Q: What makes this site hard to bind, chemically?

A: The target is a YwqK family antitoxin from an unclassified Pedobacter. The site is mostly β-strand, with greasy side chains such as Phe62, Val84, Phe99 and Ile124 set among charged ones such as Glu69, Glu110 and Arg118. A binder must cover the greasy surface without stranding charges or putting like beside like. The structures and the verdicts here are all computed, and no experiment stands behind them.

Q: These are the two chains, the binder being a nanobody numbered straight along its sequence.
Target: MRFKYIIGLLFSILLIYSCKSGSYRTEYYPTGEKFEYGKVINGKREGKWLSWYENGNKLGEFFFHDGKEEGLSKQWFKNGKVHVLANYKGGKFVDTLKFFFSDGHLNSIEYFTPEGVREGQFTIWHENGNISQVGYYLKGKKNGEWKTYFETGKLKSVSHYKFGEKTGDWITYSSDGKIIGETHH
Starting binder: EVQLVESGGGLVQPGGSLRLSCAASGFDFVYYYMAWFRQAPGKEREFVAESDRHLSSKYGASVVGRFTMSRDDSKNTVYLQMNSLRAEDTAVYYCAARRILSPSGRYDYWGQGTLVTVSS

Backbone model:
Amino acid sequence: MRFKYIIGLLFSILLIYSCKSGSYRTEYYPTGEKFEYGKVINGKREGKWLSWYENGNKLGEFFFHDGKEEGLSKQWFKNGKVHVLANYKGGKFVDTLKFFFSDGHLNSIEYFTPEGVREGQFTIWHENGNISQVGYYLKGKKNGEWKTYFETGKLKSVSHYKFGEKTGDWITYSSDGKIIGETHH
Amino acid sequence: EVQLVESGGGLVQPGGSLRLSCAASGFDFVYYYMAWFRQAPGKEREFVAESDRHLSSKYGASVVGRFTMSRDDSKNTVYLQMNSLRAEDTAVYYCAARRILSPSGRYDYWGQGTLVTVSS
């Protein structure tokens, strides 16, 4: 049997692993800097897990129960600003999922039911803070009116869905507001 | 079992276009960033594009402005529209997936690849 390829980030790892209840594990970059840290119980991640960029800045904070994501997980850009806020229950998204641009402005927000089904308003912003897209999910499927916008804030398109199926008139606009496309579903 | 299956590769003339697809199964698609990589003969694997789930994709410098990535969560599928193809775009193109909030940025899953040949 040939050597399996070694991922170039990890060439000399000493893992202190216990088969007993509760042992902490640290993984390192090939340069010796901490990569991730947390507790393992019976081969599964448990409790708070931390990760870092190679320069030592925070990359992420995660929570696990029985190997599945639980609670509020966070990830940061290398510049220290928040990138992702994700609420988990049993490894599924619940409540809100938020993404941010690296300058700190909100990029997107999505909503999930307690059962992990995407439901509620869906919003994406342009980097300049103007809305890029807005619509609604019902039981995991697009439903109702969906709009997109140019960076100027002007309407770019209008679409309609009924429980994931395209319906109604779908209209696209030029940047100066003229209709340039129309499809009926 | 996780599978990523690329399709749409083939032979094309310089300046032409191709559209690649990658169908994903065996994992919860909404929890993953999807990406394209390529590997030309005798070269290292190169990042091509990654979807940020909002159609604001990141692109490698060699393809920016010519390639467009898109994603359809309802079909568990990502696409790579390749325009203005050049001889140096000849490569095997791979679909890859990494979990949102992956600490290392490591891609957990890889497809088998689809060959794109740009022949003058």
């Amino acid at each position: 049997m040939r050597f399996k390829y070694i991922i170039g980030l990890l060439f000399s790892i000493l893992l202190i692993y216990s088969c007993k209840s509760g042992s902490y594990r640290t993984e390192y970059y090939p340069t010796g800097e901490k990569f991730e840290y947390g507790k393992v119980i019976n081969g599964k991640r448990e409790g708070k897990w931390l990760s870092w960029y190679e320069n030592g800045n925070k990359l992420g904070e995660f929570f696990f129960h029985d190997g599945k994501e639980e609670g509020l997980s966070k990830q940061w850009f290398k510049n220290g600003k928040v990138h992702v806020l994700a609420n988990y229950k049993g490894g599924k998204f619940v409540d809100t999922l938020k993404f941010f641009f690296s300058d700190g402005h909100l990029n997107s927000i999505e909503y999930f039911t307690p059962e992990g089904v995407r439901e509620g308003q869906f919003t994406i912003w342009h980097e300049n803070g103007n809305i890029s897209q807005v619509g609604y999910y019902l039981k995991g499927k697009k439903n109702g009116e969906w709009k997109t916008y140019f960076e100027t804030g002007k309407l770019k398109s209008v679409s309609h869905y009924k429980f994931g199926e395209k319906t109604g008139d779908w209209i696209t606009y030029s940047s100066d507001g003229k209709i340039i496309g129309e499809t009926h579903h | 079992e996780v599978q990523l299956v690329e399709s749409g590769g083939g032979l094309v003339q310089p300046g032409g276009s191709l559209r690649l697809s990658c169908a994903a199964s065996g994992f919860d698609f909404v929890y993953y960033y999807m990406a394209w990589f390529r590997q030309a003969p005798g070269k290292e694997r190169e990042f091509v594009a990654e979807s940020d789930r909002h159609l604001s994709s990141k692109y490698g410098a060699s393809v920016v402005g010519r390639f467009t990535m898109s994603r359809d969560d309802s079909k568990n599928t990502v696409y790579l529209q390749m325009n203005s193809l050049r001889a140096e775009d000849t490569a095997v193109y791979y679909c890859a997936a990494r979990r949102i909030l992956s600490p290392s940025g490591r891609y957990d899953y890889w497809g088998q690849g689809t060959l794109v040949t740009v022949s003058s």
The first step pairs two CDR3 swaps, L101M and G105L. The binder's Leu101 packs against the target's Phe62, Gln75, Val84, Ala86 and Tyr88, while Gly105 has no steady contact. How would binding shift?

A: It would probably strengthen, so both swaps join the running best. In the model, Met101 stays on the greasy patch and also reaches Ser73 and Lys74, and Leu105 now packs on Leu59. Added nonpolar contact is a likely reason, though the two swaps can't be separated.

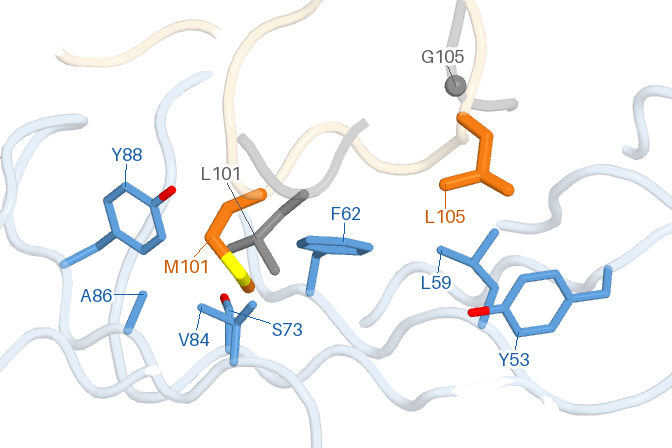
L101M and G105L near target residues Leu59, Phe62, Val84 and Tyr88, with the old side chains gray, the new ones orange and the target's residues blue. Here and below, any dashes link polar atoms that lie close in one sampled model; the discussion ignores those that don't recur across predictions.

Q: Next is L105R, at the CDR3 position that now packs on Leu59. Would swapping the running best for this variant improve the predicted hit?

A: No, it's predicted to be a lateral change, and Leu105 stays. Arg105 still packs on Leu59, though Ser104 loses its contact with Phe35. Perhaps the long carbon chain of arginine covers Leu59 much as leucine does.

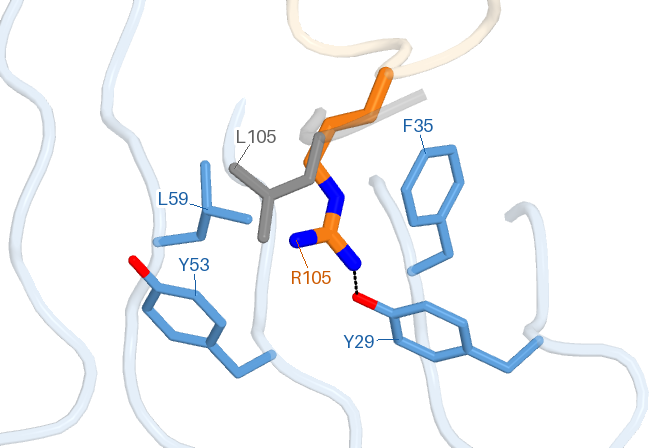
L105R beside target residues Phe35, Tyr53 and Leu59.

Q: Consider H54I in CDR2. His54 hydrogen-bonds to the target's Ser108 and packs on Ile124. Does the swap raise, lower or preserve binding?

A: The prediction is that it preserves it, so His54 stays. Ile54 keeps the packing on Ile124 but cannot hydrogen-bond through its side chain. The neighboring Arg53 picks up a hydrogen bond to Ser108, which may make up for the loss.

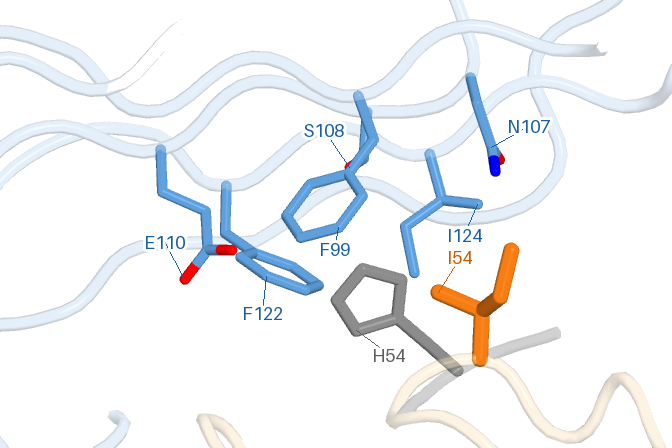
H54I near target residues Phe99, Ser108 and Ile124.

Q: One position along is L55G. Leu55 packs on the target's Asn107. How would binding shift if the binder took on glycine here?

A: It would probably not shift, and Leu55 stays. Gly55 has no steady contact. Leucine against a polar asparagine was probably worth little to begin with.

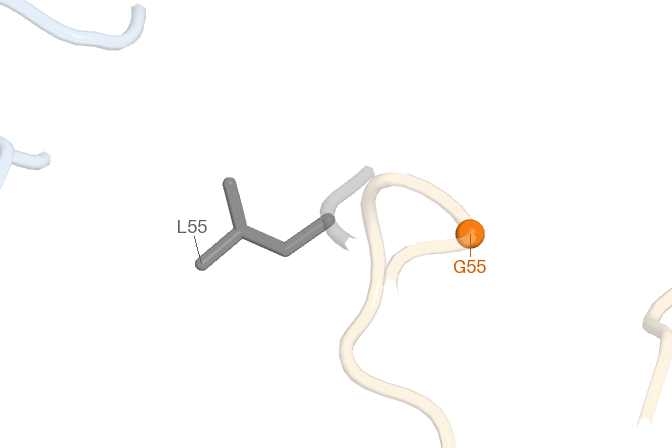
L55G, with the old binder laid onto the new pose and no target residue close enough to be drawn.

Q: Now a pair, Y33A in CDR1 and L105Y in CDR3. Tyr33 only grazes the target's His83 and Phe99, and Leu105 packs on Leu59. Would this variant improve the predicted hit?

A: No, it's a large predicted setback, and neither swap is kept. The model can't place the altered binder reliably, so there are no new contacts to read. Losing the Tyr33 ring may hurt, but Tyr105 could equally be at fault.

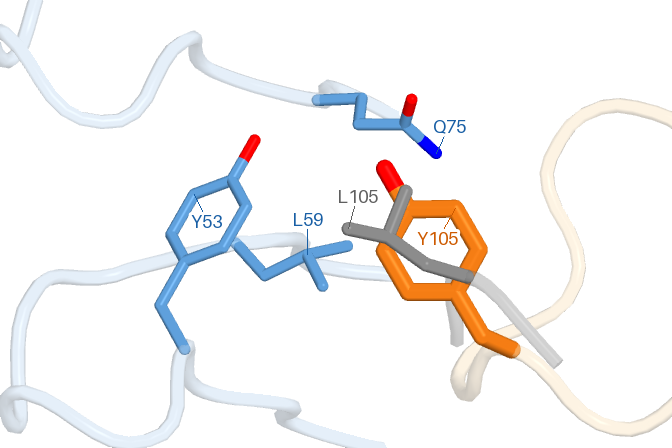
L105Y near target residues Tyr53, Leu59 and Gln75.

Q: Consider S104G in CDR3, where Ser104 packs on the target's Phe35. Does it raise, lower or preserve binding?

A: Preserves it, by prediction, and Ser104 stays. Gly104 makes only slight contact with Phe35, Glu36, Ser51 and Leu59, and the binder's Arg106 now sits near the target's Arg45, a like charge. Serine is small, so there was probably little contact to lose.

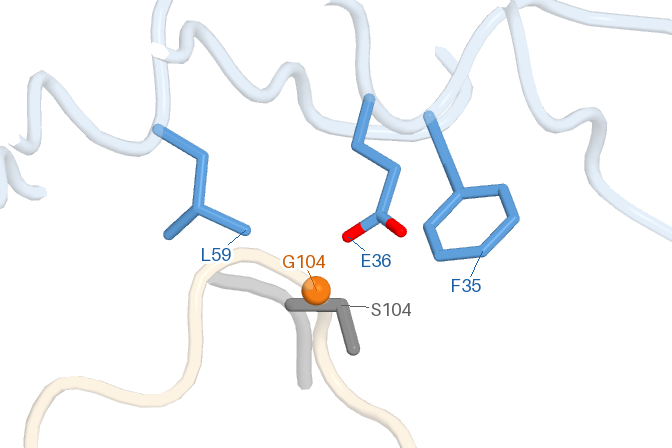
S104G near target residues Phe35, Glu36 and Leu59.

Q: The next step is P103L. Pro103 packs on the target's Arg45, Phe62 and Phe64, and its backbone hydrogen-bonds to Ser51. How would binding shift with leucine there?

A: It would probably strengthen, and since P103L is the only swap, the predicted gain belongs to it. Leu103 joins the running best. It keeps the earlier contacts, including the backbone hydrogen bond, and adds packing on Trp49, Leu50 and Ser51. A flexible nonpolar side chain likely covers this greasy area more fully than proline's compact ring.

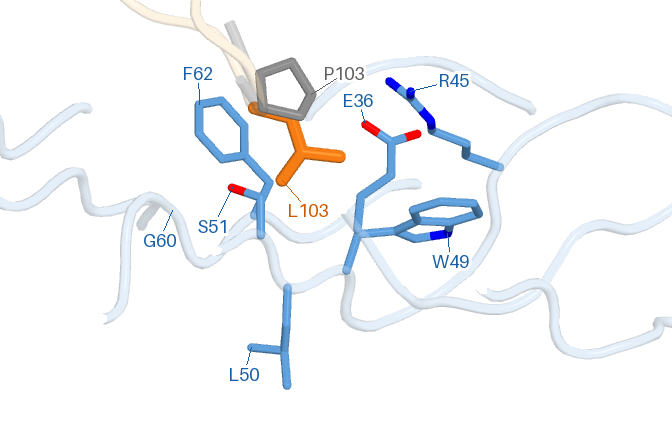
P103L near target residues Arg45, Trp49, Leu50 and Phe62.

Q: Staying at that position, the next pair is L103W with Y33V. Leu103 has the contacts just described, and Tyr33 still only grazes His83 and Phe99. Would this variant improve the predicted hit?

A: No, a large predicted setback, so Leu103 and Tyr33 stay. Trp103 keeps the backbone hydrogen bond and gains Glu36 but gives up Leu50 and Phe64, while Val33 has no steady contact. Tryptophan may be too bulky here, but the contacts don't fully explain so large a drop, and the two swaps can't be told apart.

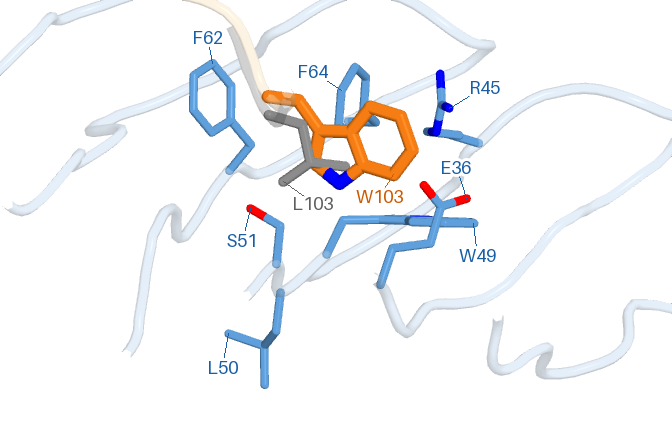
L103W near target residues Glu36, Trp49, Leu50 and Phe62.

Q: Consider L103F with Y31I. Tyr31, in CDR1, packs on the target's Phe93 and Phe112 and hydrogen-bonds to Arg118. Leu103 is as before. Does the pair raise, lower or preserve binding?

A: Lowers it, by prediction, and neither swap is kept. Phe103 still packs widely and adds Glu36, but the backbone hydrogen bond to Ser51 is gone. Ile31 barely reaches Arg118. Ser104 and Arg106 lose Phe35, while Arg99 gains a hydrogen bond to the backbone of Gly91. Isoleucine can't replace tyrosine's ring and hydroxyl, which may be part of the cost, though Phe103 may share the blame.

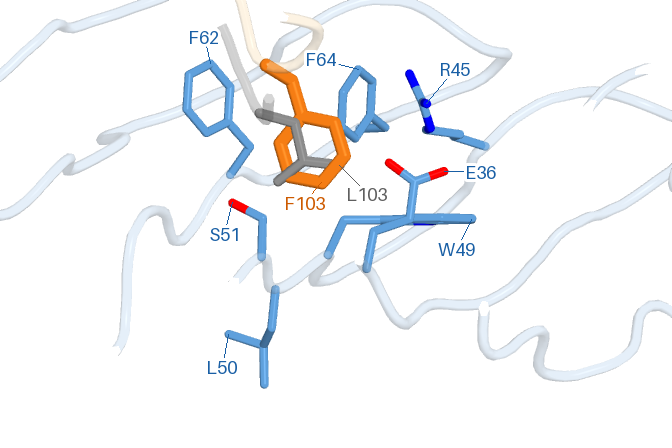
L103F near target residues Glu36, Trp49, Leu50 and Phe62.

Q: Another pair is L103I with S104T, starting from Leu103 in its broad greasy contact and Ser104 against Phe35. How would binding shift?

A: It would probably not shift, and the running best is unchanged. Ile103 packs on Trp49, Leu50, Ser51, Gly60 and Phe62 and keeps the backbone hydrogen bond, while Thr104 stays on Phe35. Both swaps are close in size and character to what they replace, which likely explains the even result.

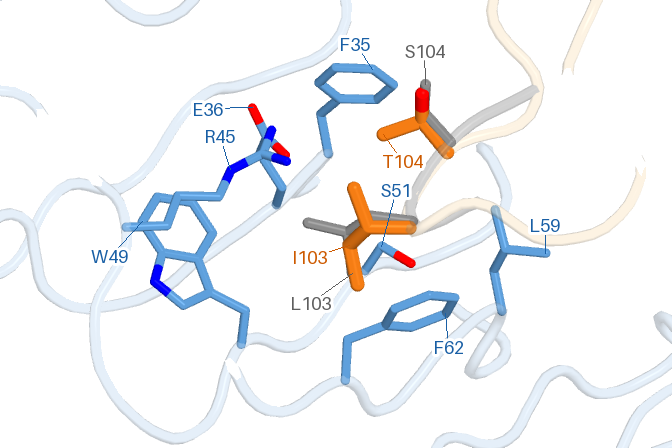
L103I and S104T near target residues Phe35, Trp49, Ser51 and Phe62.

Q: R99Y is next. The binder's Arg99 forms a salt bridge with the target's Glu69. Would the tyrosine variant improve the predicted hit?

A: No, it's a lateral change by prediction, and Arg99 stays. Tyr99 loses the salt bridge and only skims Tyr88 and Phe93, while Met101 drops its contact with Phe93. A salt bridge at a surface often adds little net binding, because both charges must give up water to form it.

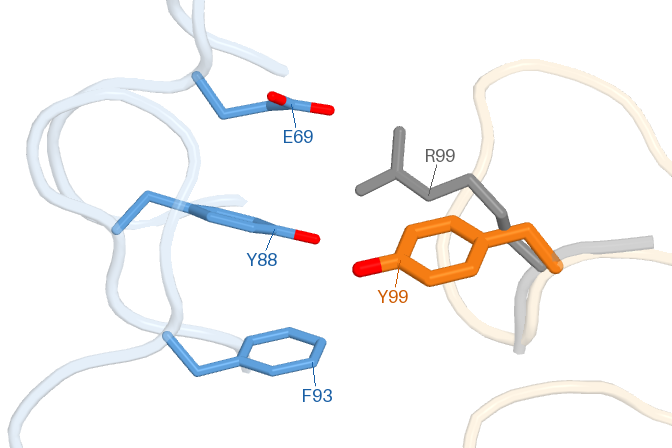
R99Y near target residues Glu69, Tyr88 and Phe93.

Q: Consider H54F with S56K, both in CDR2. His54 packs on Ile124 in the running best, and Ser56 has no steady contact. Does the pair raise, lower or preserve binding?

A: Raises it, by prediction, and both swaps are carried forward. Phe54 packs on Phe99, Asn107, Ser108 and Ile124, while Lys56 still touches nothing steadily. The larger nonpolar ring is the likelier source of the gain, but no step tests either swap alone.

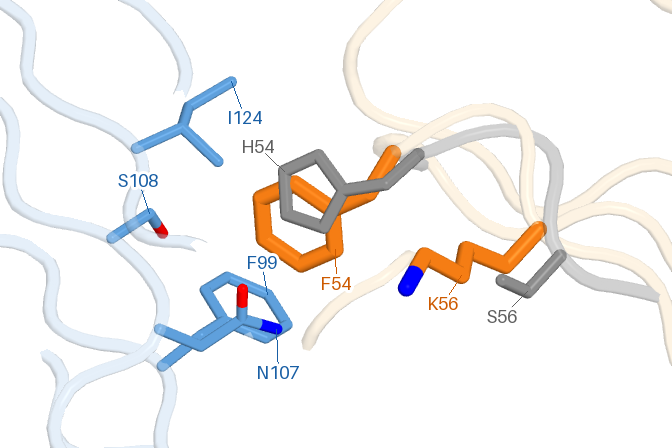
H54F and S56K near target residues Phe99, Asn107, Ser108 and Ile124.

Q: The next pair is V30D in CDR1 and R99P in CDR3. Val30 barely meets the target's Arg118, and Arg99 holds its salt bridge with Glu69. How would binding shift?

A: It would probably not shift, so Val30 and Arg99 stay. Asp30 forms a salt bridge with Arg118, and Pro99 has no steady contact. One charge pair appears as another goes, and neither may be worth much at this surface.

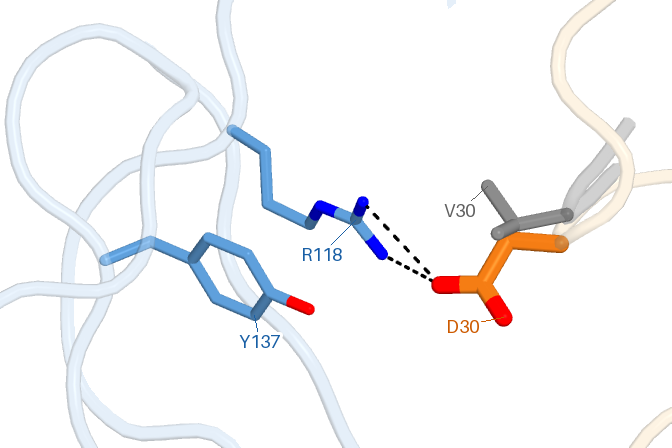
V30D near target residues Arg118 and Tyr137.

Q: Now R99D with S104Y. Arg99 still pairs with Glu69, and Ser104 packs on Phe35. Would this variant improve the predicted hit?

A: No, a large predicted setback, and neither swap is kept. Asp99 sits near Glu69, negative beside negative, while Tyr104 packs on Phe35 and Glu36. Elsewhere, Tyr31 loses its hydrogen bond to Arg118, Leu105 loses Tyr53 and Arg106 loses Phe35. Charge repulsion is a plausible cause, but the bulkier Tyr104 may contribute.

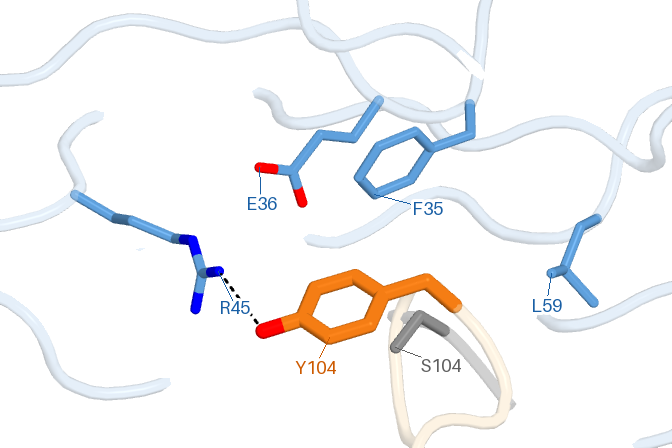
S104Y near target residues Phe35, Glu36, Arg45 and Leu59.

Q: Last, consider R99P alone, with Arg99 again paired with Glu69. Does it raise, lower or preserve binding?

A: Preserves it, by prediction, and Arg99 stays. Pro99 has no steady contact, and Leu105 loses Tyr53. As with R99Y, the lost salt bridge seems to cost little.

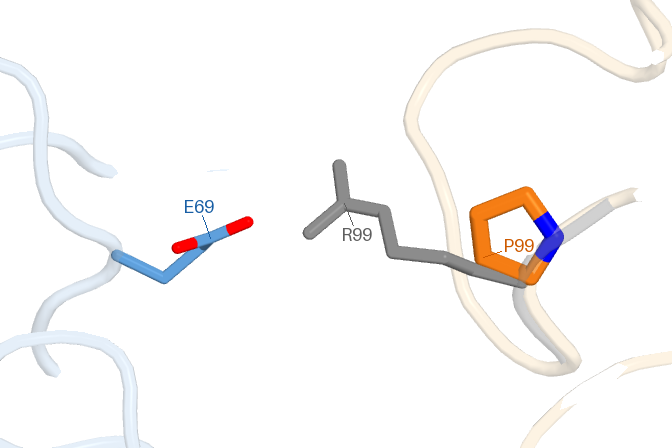
R99P near target residue Glu69.

Q: Where does that leave the design?

A: The overall best is the running best from the H54F and S56K step, which also carries L101M, P103L and G105L. It is predicted to bind far better than the start, with moderate confidence in the modelled interface.
Final binder: EVQLVESGGGLVQPGGSLRLSCAASGFDFVYYYMAWFRQAPGKEREFVAESDRFLKSKYGASVVGRFTMSRDDSKNTVYLQMNSLRAEDTAVYYCAARRIMSLSLRYDYWGQGTLVTVSS

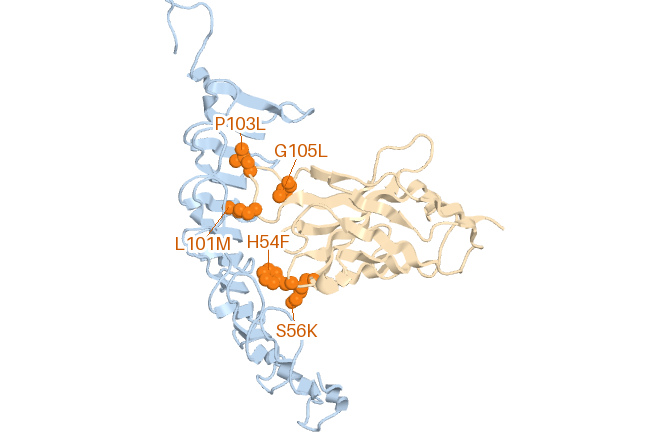
The whole final complex, with the target pale blue, the binder pale orange and the side chains that differ from the start as orange spheres.

Q: So what does this target want from a binder?

A: The predictions favor a greasy CDR3 core. Position 103 suits a mid-sized aliphatic: leucine beats proline, and isoleucine holds level alongside S104T. Tryptophan and phenylalanine there come with losses, but always beside a CDR1 swap. Met101 and Leu105 arrive together, covering the patch around Phe62 and Leu59; arginine also serves at 105, while tyrosine is doubtful. In CDR2, phenylalanine at 54 looks best for Phe99 and Ile124, with Lys56's share unknown.

In CDR1, keeping Tyr31 and Tyr33 is the safer choice, since every step that replaces either one is predicted to do worse, though always with a second swap. Position 104 accepts small residues, and tyrosine there is suspect. Position 99 tolerates losing its positive charge, but a negative one facing Glu69 is best avoided. Position 55 can be trimmed to glycine at little predicted cost.